# Fitting a nanobody to a Bacillota Se/S carrier protein-like domain

This site on a putative Se/S carrier protein-like domain-containing protein from Bacillota posed a mixed chemical problem. Aromatic rings and acidic side chains shared a helical surface, next to a strand bearing methionine and lysines. A binder had to cover nonpolar groups without stranding the nearby charges away from water.

Target sequence: MEQEYILSFSSFYKAAYAEDMLEESGIRSTMKKLPPELIRSCGTGLYLRSSDIEEVLRVLDNKQIVPLGVFRIKREGKNRKSYIRVR

Starting nanobody: EVQLLESGGGEVQPGGSLRLSCAASGFTVSSYIMSWYRQAPGKQREWVSVIEPSGTINYAESVKGRFTISRDNAKNTLYLQMSSLRAEDTAVYYCARRVELPGGSIKKSWGQGTLVTVKP

Folding the sequences together gives this model.
């Protein structure tokens, strides 16, 4: 069962590097601004679908990449989302 | 129309230096996040360096201290000065602009690439 996640990063280049490393491992992600609920002014995230988020985080950890946060997207009806911090 | 044209690649001996250029047209280099990437034969593309509109610069650890990114706003050109080159720096080098699309996604647009070969 795939879930939707956001990995947050403190800088654009950290998110960009993480995106490239995930792609190298065959893990697709989309670089995008964080939702306002997760950041006060600015911030960059990687949006991805995964049935095994721990494997995604392990791939990044092997490259010494640690996101600021890991959030699961919970869809709560029509056009409603909430975000659950799982790390 | 947006275009990125890399040049300056070539063959060089280990320890040598080379300067890559990325001539931009259709947009102002200083207004965008601009990056250098490289792709070695048989490997995935990797990030090398970035310069943000603010002037903030960062490098991949593997090139830090050896490579310098810069831009010349009058010439609308991005540069990568490479020094102390090693065999593992052999790759096709690309400049890239990151652009926010409608909907908030951030996508890369690429130049054609320029080949750097560091002879063993």
């Amino acid at each position: 069962m795939e879930q939707e996640y956001i990995l947050s990063f403190s800088s654009f280049y950290k998110a960009a590097y993480a995106e490239d490393m995930l792609e190298e491992s065959g893990i697709r992600s989309t670089m995008k601004k964080l939702p306002p609920e997760l950041i006060r002014s600015c911030g960059t995230g990687l949006y991805l679908r995964s049935s095994d988020i721990e494997e995604v985080l392990r791939v990044l950890d092997n490259k010494q990449i640690v996101p600021l946060g890991v959030f699961r997207i919970k869809r709560e009806g029509k056009n409603r989302k909430s975000y659950i911090r799982v790390r | 129309e947006v275009q990125l044209l890399e040049s300056g690649g070539g063959e060089v001996q280990p320890g040598g230096s080379l300067r890559l250029s990325c001539a931009a047209s259709g947009f102002t280099v200083s207004s965008y996040i601009m990056s250098w990437y490289r792709q070695a034969p048989g490997k995935q593309r990797e990030w090398v360096s970035v310069i943000e509109p603010s002037g903030t610069i960062n490098y991949a650890e593997s090139v830090k201290g050896r490579f310098t990114i810069s831009r010349d706003n009058a010439k609308n050109t991005l540069y990568l000065q490479m020094s102390s080159l090693r065999a593992e720096d052999t790759a096709v080098y690309y400049c890239a602009r990151r652009v926010e699309l409608p909907g908030g996604s951030i996508k890369k647009s690429w130049g054609q690439g320029t080949l750097v070969t560091v002879k063993p």

Numbering is sequential along each chain, not by an antibody scheme. Initially, binder I33, W47, V50 and N58 met target F12 or Y13, while the nanobody's CDR3 loop reached target E19, D20 and the strand from M31 to K33. All structures and effects on binding described here came from a prediction model, and none was measured in a laboratory.

1. The first mutant was I33->V + R98->I + G104->Y. I33, in CDR1, had rested on target F12. In CDR3, R98 had lain against target F12, A16 and M31 and formed a salt bridge with E19, while G104 grazed the target strand. The mutant ranked worse, and the start remained the running best. The model could not place it reliably, so losing the arginine's charge pairing was only one possible cause.

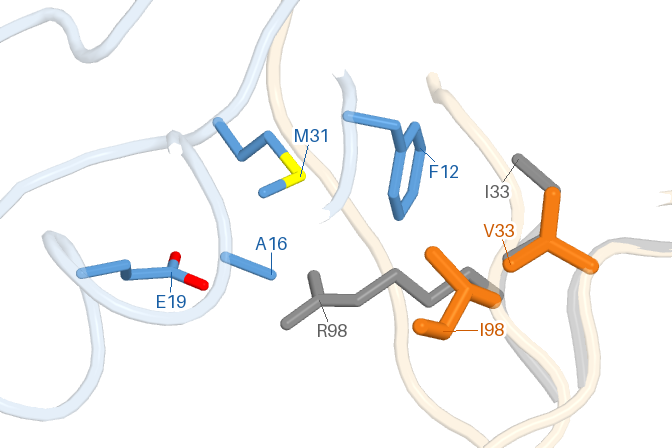
R98->I and I33->V laid onto the earlier pose, with old side chains gray, new ones orange, and target F12, A16, E19 and M31 blue. These views use one predicted model apiece and draw its polar contacts as dashes; a bond that most other predictions lack is treated as absent in the text.

2. S105->E + K108->R changed a CDR3 serine that skimmed target T30 to K32 and a lysine paired with target D20. Predicted affinity was higher, and both mutations were kept. E105 settled against target T30, R108 bridged target D20 and E23, and binder G104 gained a backbone hydrogen bond to target K33, although some packing elsewhere was lost. Arginine's broad guanidinium group may have suited the clustered acids, but its contribution was not isolated.

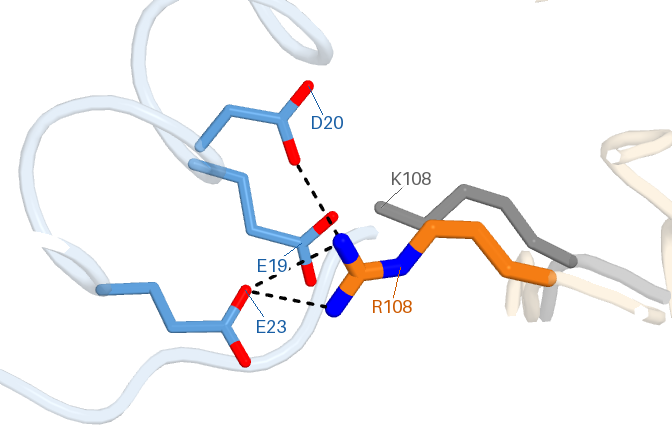
K108->R beside target E19, D20 and E23.

3. R98->K + R108->F replaced arginines facing the acidic helix. R98 had touched target A16 and paired with E19 and D20, and R108 had paired with target D20 and E23. The predicted loss was large. No dependable pose emerged, but phenylalanine cannot form salt bridges and probably left target acids without a partner.

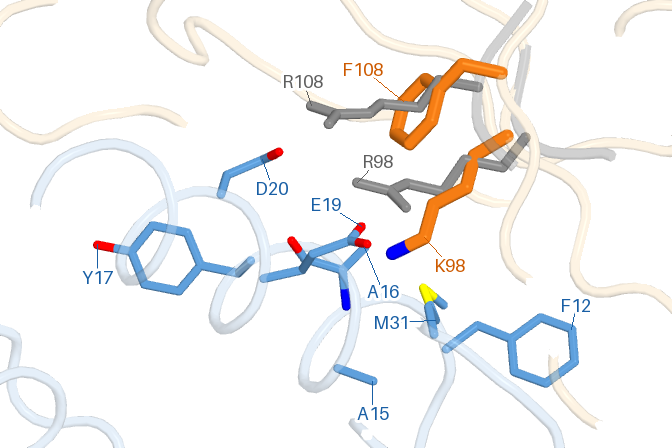
R98->K and R108->F laid onto the earlier pose, near target F12, A16, E19, D20 and M31.

4. In E52->L + E105->S + R108->K, the outgoing CDR2 glutamate had leaned on target Y13, E105 on target T30, and R108 had bridged target D20 and E23. By the model, this mutant was far less likely to bind, and its placement was uncertain. It undid the gains of mutant 2, which plausibly explained part of the drop and obscured the effect of L52.

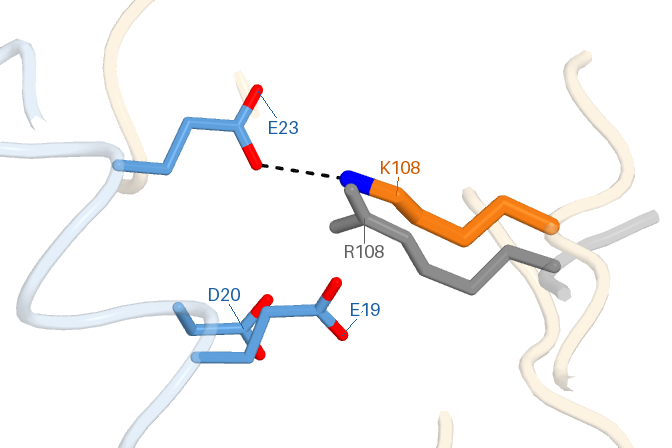
R108->K with target E19, D20 and E23.

5. G104->H + E105->G + I106->L altered the stretch of CDR3 alongside the target strand. G104 and I106 had made backbone hydrogen bonds to target K33 and M31, respectively. I106 had also fitted against target F12 and M31, and E105 against target T30. The mutant ranked far worse and yielded no trustworthy complex. Backbone pairing depends on loop shape, which moving a glycine and removing a beta-branched residue may have disturbed.

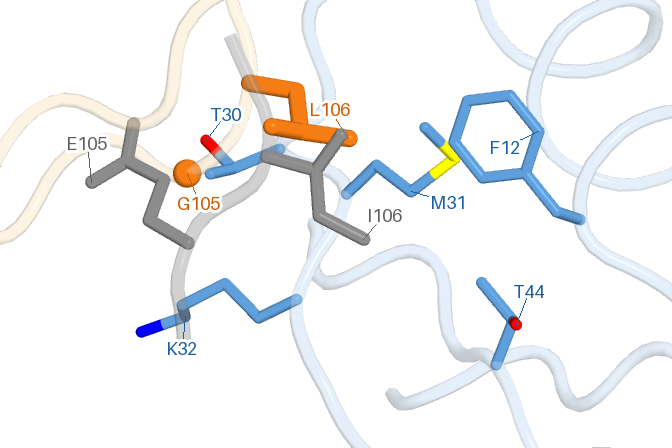
I106->L and E105->G near target F12, T30, M31, K32 and T44.

6. I33->L + I106->H exchanged isoleucines that both contacted target F12, with I106 also engaging the side chain and backbone of target M31. Predicted affinity was much lower. The new contacts could not be resolved, though polar histidine seemed a poor match for these nonpolar neighbors.

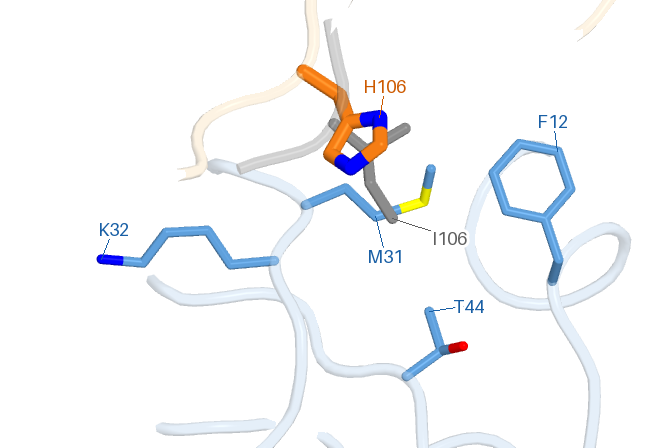
I106->H among target F12, M31, K32 and T44.

7. R98->F + G103->D + K107->I was made with mutant 2 still the running best. R98 had met target A16, E19 and D20, G103 had brushed target K32, and K107 had no lasting contact. The result was a predicted gain, and all three mutations were carried forward. F98 nestled among target F12, Y13, A16 and M31, while D103 and I107 remained peripheral. Binder R108 traded target E23 for E19, and binder I106 added packing on target K32 and K33. The likely benefit was a division of labor, with a ring covering the nonpolar patch and R108 serving the acids.

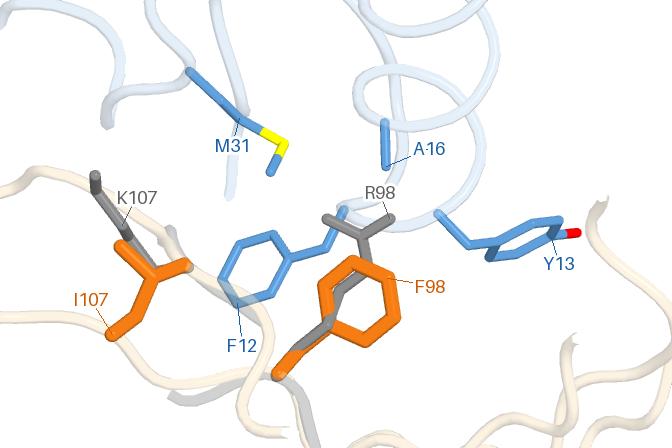
R98->F and K107->I with target F12, Y13, A16 and M31, the old binder laid onto the new pose.

8. N58->W + G104->W + E105->V changed a CDR2 asparagine that touched and hydrogen-bonded to target Y13, the glycine bonded to target K33, and the glutamate on target T30. A large predicted loss followed. W58 still touched target Y13, W104 kept the backbone bond and lay on target K33 and P36, and V105 met target T30 and K32. The added packing may have been outweighed at target Y13, which lost the hydrogen bond and its contact with binder F98.

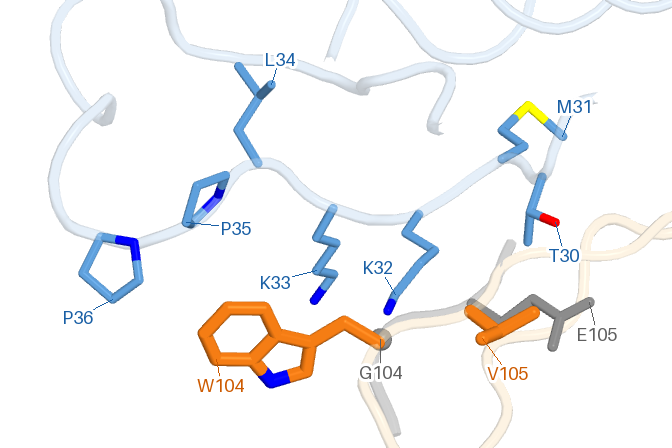
G104->W and E105->V along target T30 to P36.

9. E52->H + F98->Y concerned residues that both lay against target Y13, with F98 also covering target F12, A16 and M31. This mutant ranked far below the running best. H52 only grazed target F12, and Y98 retained just F12 from the former patch. Tyrosine's hydroxyl may have been hard to accommodate there, although H52 could have shared the blame.

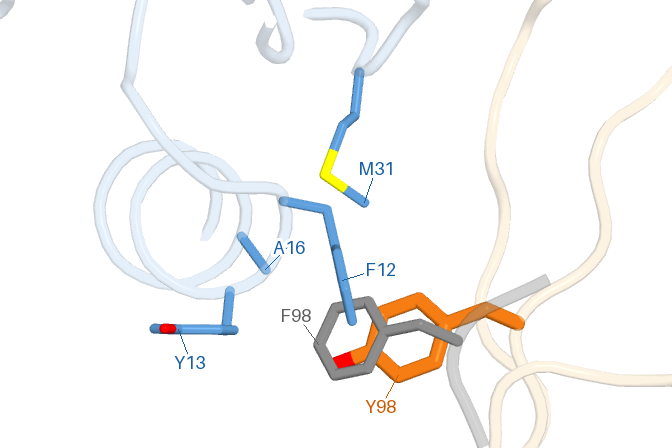
F98->Y with target F12, Y13, A16 and M31.

10. E52->L + G104->W + E105->W replaced residues that had met target Y13, the K33 backbone and T30, respectively. The model judged binding much less likely. Yet L52 stayed on target Y13, W104 kept its backbone bond and covered target K33, P35 and P36, and W105 lay on target T30 and K32. These contacts did not explain the loss.

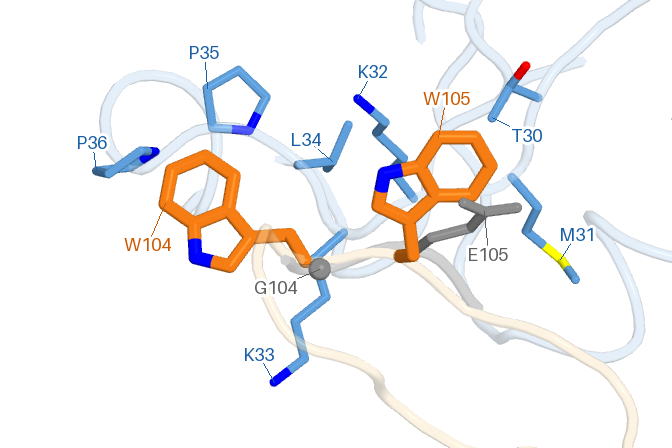
G104->W and E105->W along target T30 to P36.

11. F98->Y + D103->G + R108->K altered the ring on the nonpolar patch, an aspartate just reaching target K32, and the arginine contacting target A16, E19 and D20. Predicted affinity was lower. K108 preserved the salt bridges and G103 stayed marginal, but Y98 held target F12 and A16 while losing Y13 and M31. Binder V50 and I106 also lost contacts, suggesting that looser packing was responsible.

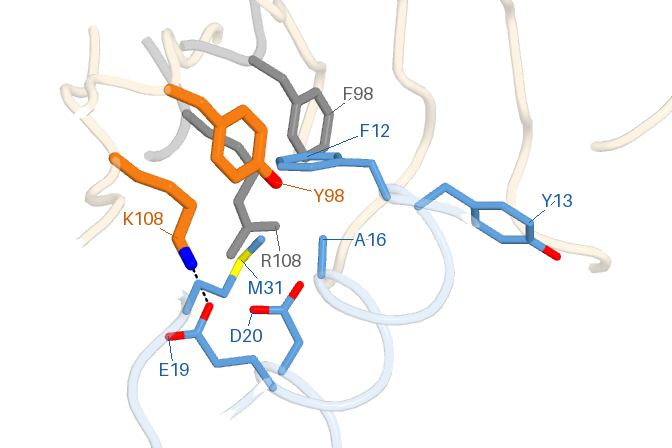
F98->Y and R108->K near target F12, Y13, A16, E19, D20 and M31.

12. V50->M + I107->K, made on mutant 7, changed a CDR2 valine resting on target Y13 and an isoleucine without a steady partner. The mutant ranked better and became the running best. M50 spanned target F12 and Y13, while the restored K107 made no consistent contact. Methionine's longer, flexible side chain was the likelier contributor, though it was not tested alone. The predicted gain came despite lost contacts, including the hydrogen bond from binder N58 to target Y13 and the packing of binder F98 on that ring, so neither was indispensable.

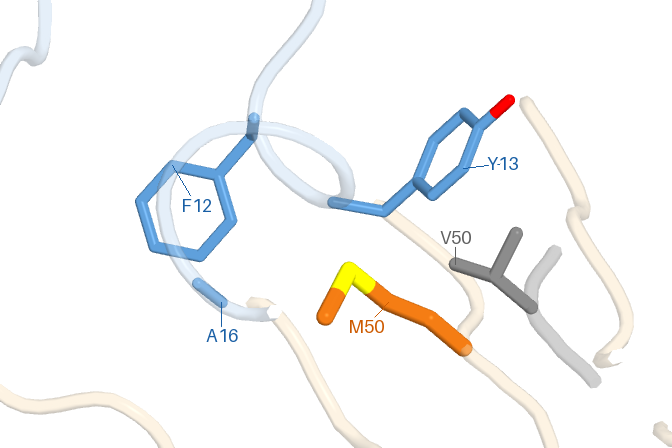
V50->M beside target F12, Y13 and A16.

13. In I33->F + E52->V + R108->H, I33 had pressed on target F12 and E52 had skimmed it. R108 had bridged target E19 and D20 and hydrogen-bonded to the backbone of target A16. The predicted loss was severe, and the model settled on no reliable arrangement. Histidine, shorter and mostly uncharged at neutral pH, probably could not stand in for arginine, and F33 may have crowded target F12.

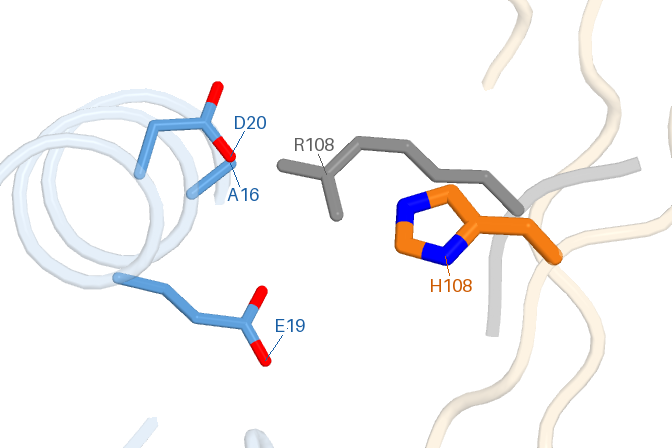
R108->H with target A16, E19 and D20.

14. N58->G + F98->Y removed a side chain lying on target Y13 and added a hydroxyl to the ring contacting target F12, A16 and M31. Predicted affinity fell sharply. G58 made no stable contact, and Y98 lost target A16. Every tyrosine at this position had covered less of the patch than phenylalanine, which suggested a poorer fit, although other mutations always accompanied it.

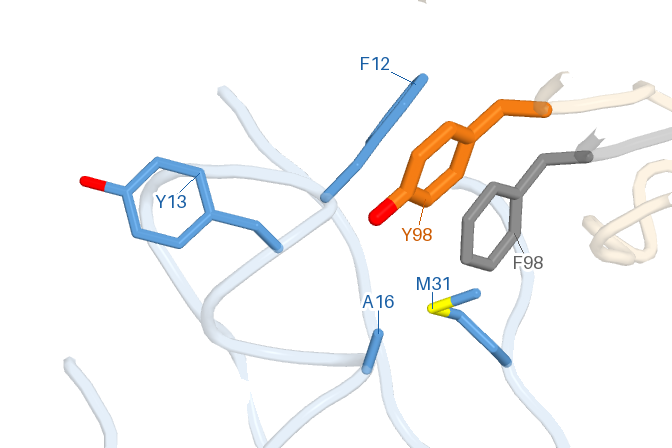
F98->Y among target F12, Y13, A16 and M31.

15. N58->D + D103->Y changed the asparagine on target Y13 and the aspartate at the edge of target K32. The mutant was far less likely to bind, by the model. Y103 remained marginal, D58 scarcely reached target Y13, and binder M50 lost target F12 and Y13. A carboxylate is costly to remove from water and may have unsettled this aromatic region.

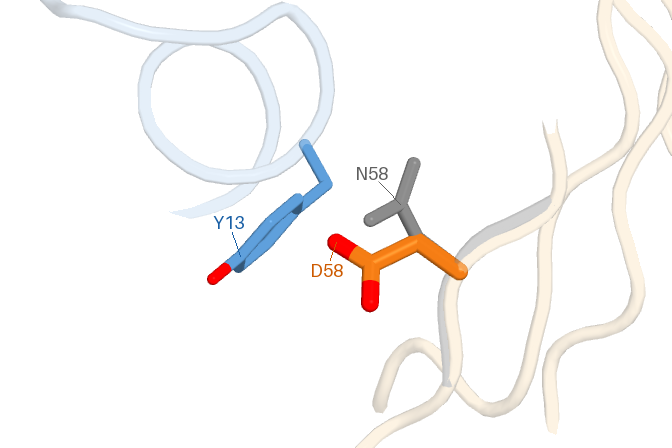
N58->D beside target Y13, the old binder laid onto the new pose.

16. F98->V + E105->G replaced the ring on target F12, A16 and M31 and the glutamate on target T30. It ranked far worse, with no credible pose to inspect. Valine was presumably too short to span the patch, and glycine may have loosened the loop.

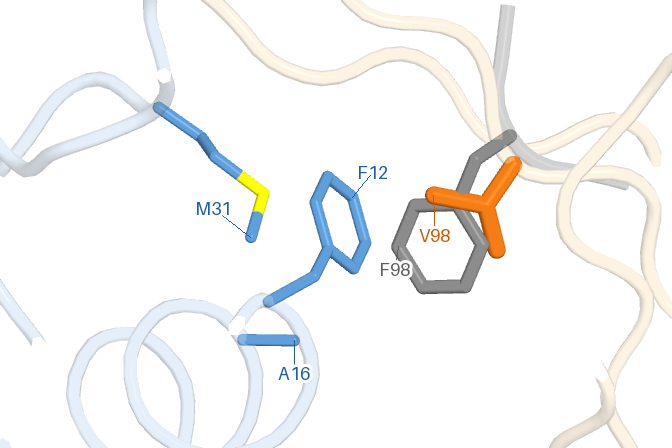
F98->V laid onto the earlier pose, with target F12, A16 and M31.

The best design overall was mutant 12, which ranked far better than the start and had a confidently predicted interface. It differed from the start by V50->M + R98->F + G103->D + S105->E + K108->R.

Final sequence: EVQLLESGGGEVQPGGSLRLSCAASGFTVSSYIMSWYRQAPGKQREWVSMIEPSGTINYAESVKGRFTISRDNAKNTLYLQMSSLRAEDTAVYYCARFVELPDGEIKRSWGQGTLVTVKP

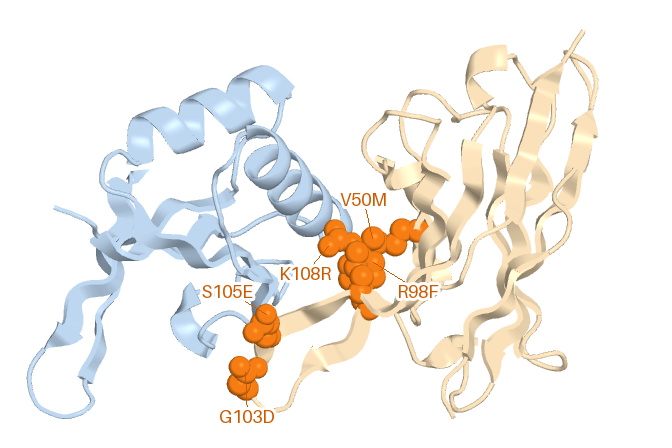
The final complex, with the target pale blue, the binder pale orange, and side chains that differ from the start as orange spheres.

The predictions favored a binder that matched each part of the site with its own chemistry, although mutations always came in groups and individual preferences remained inferences. The target's nonpolar patch of F12, Y13, A16 and M31 was best covered by binder F98 and M50, supported by I33, W47, I106 and a neutral N58. Target E19 and D20 were best served by arginine at binder position 108. Along the target strand, the favored loop used G104 and I106 for backbone hydrogen bonds, E100 for a salt bridge to target K33, and E105 to pack against target T30.

The predictions disfavored mutants with tyrosine or a smaller aliphatic residue at binder position 98, a bulky residue at 104, or any of the tested replacements for I33, E52, N58, E105, I106 or R108. Tryptophans along the strand added contact yet appeared only in mutants that ranked far worse, so the model appeared to favor well-matched shape and charge over sheer contact area.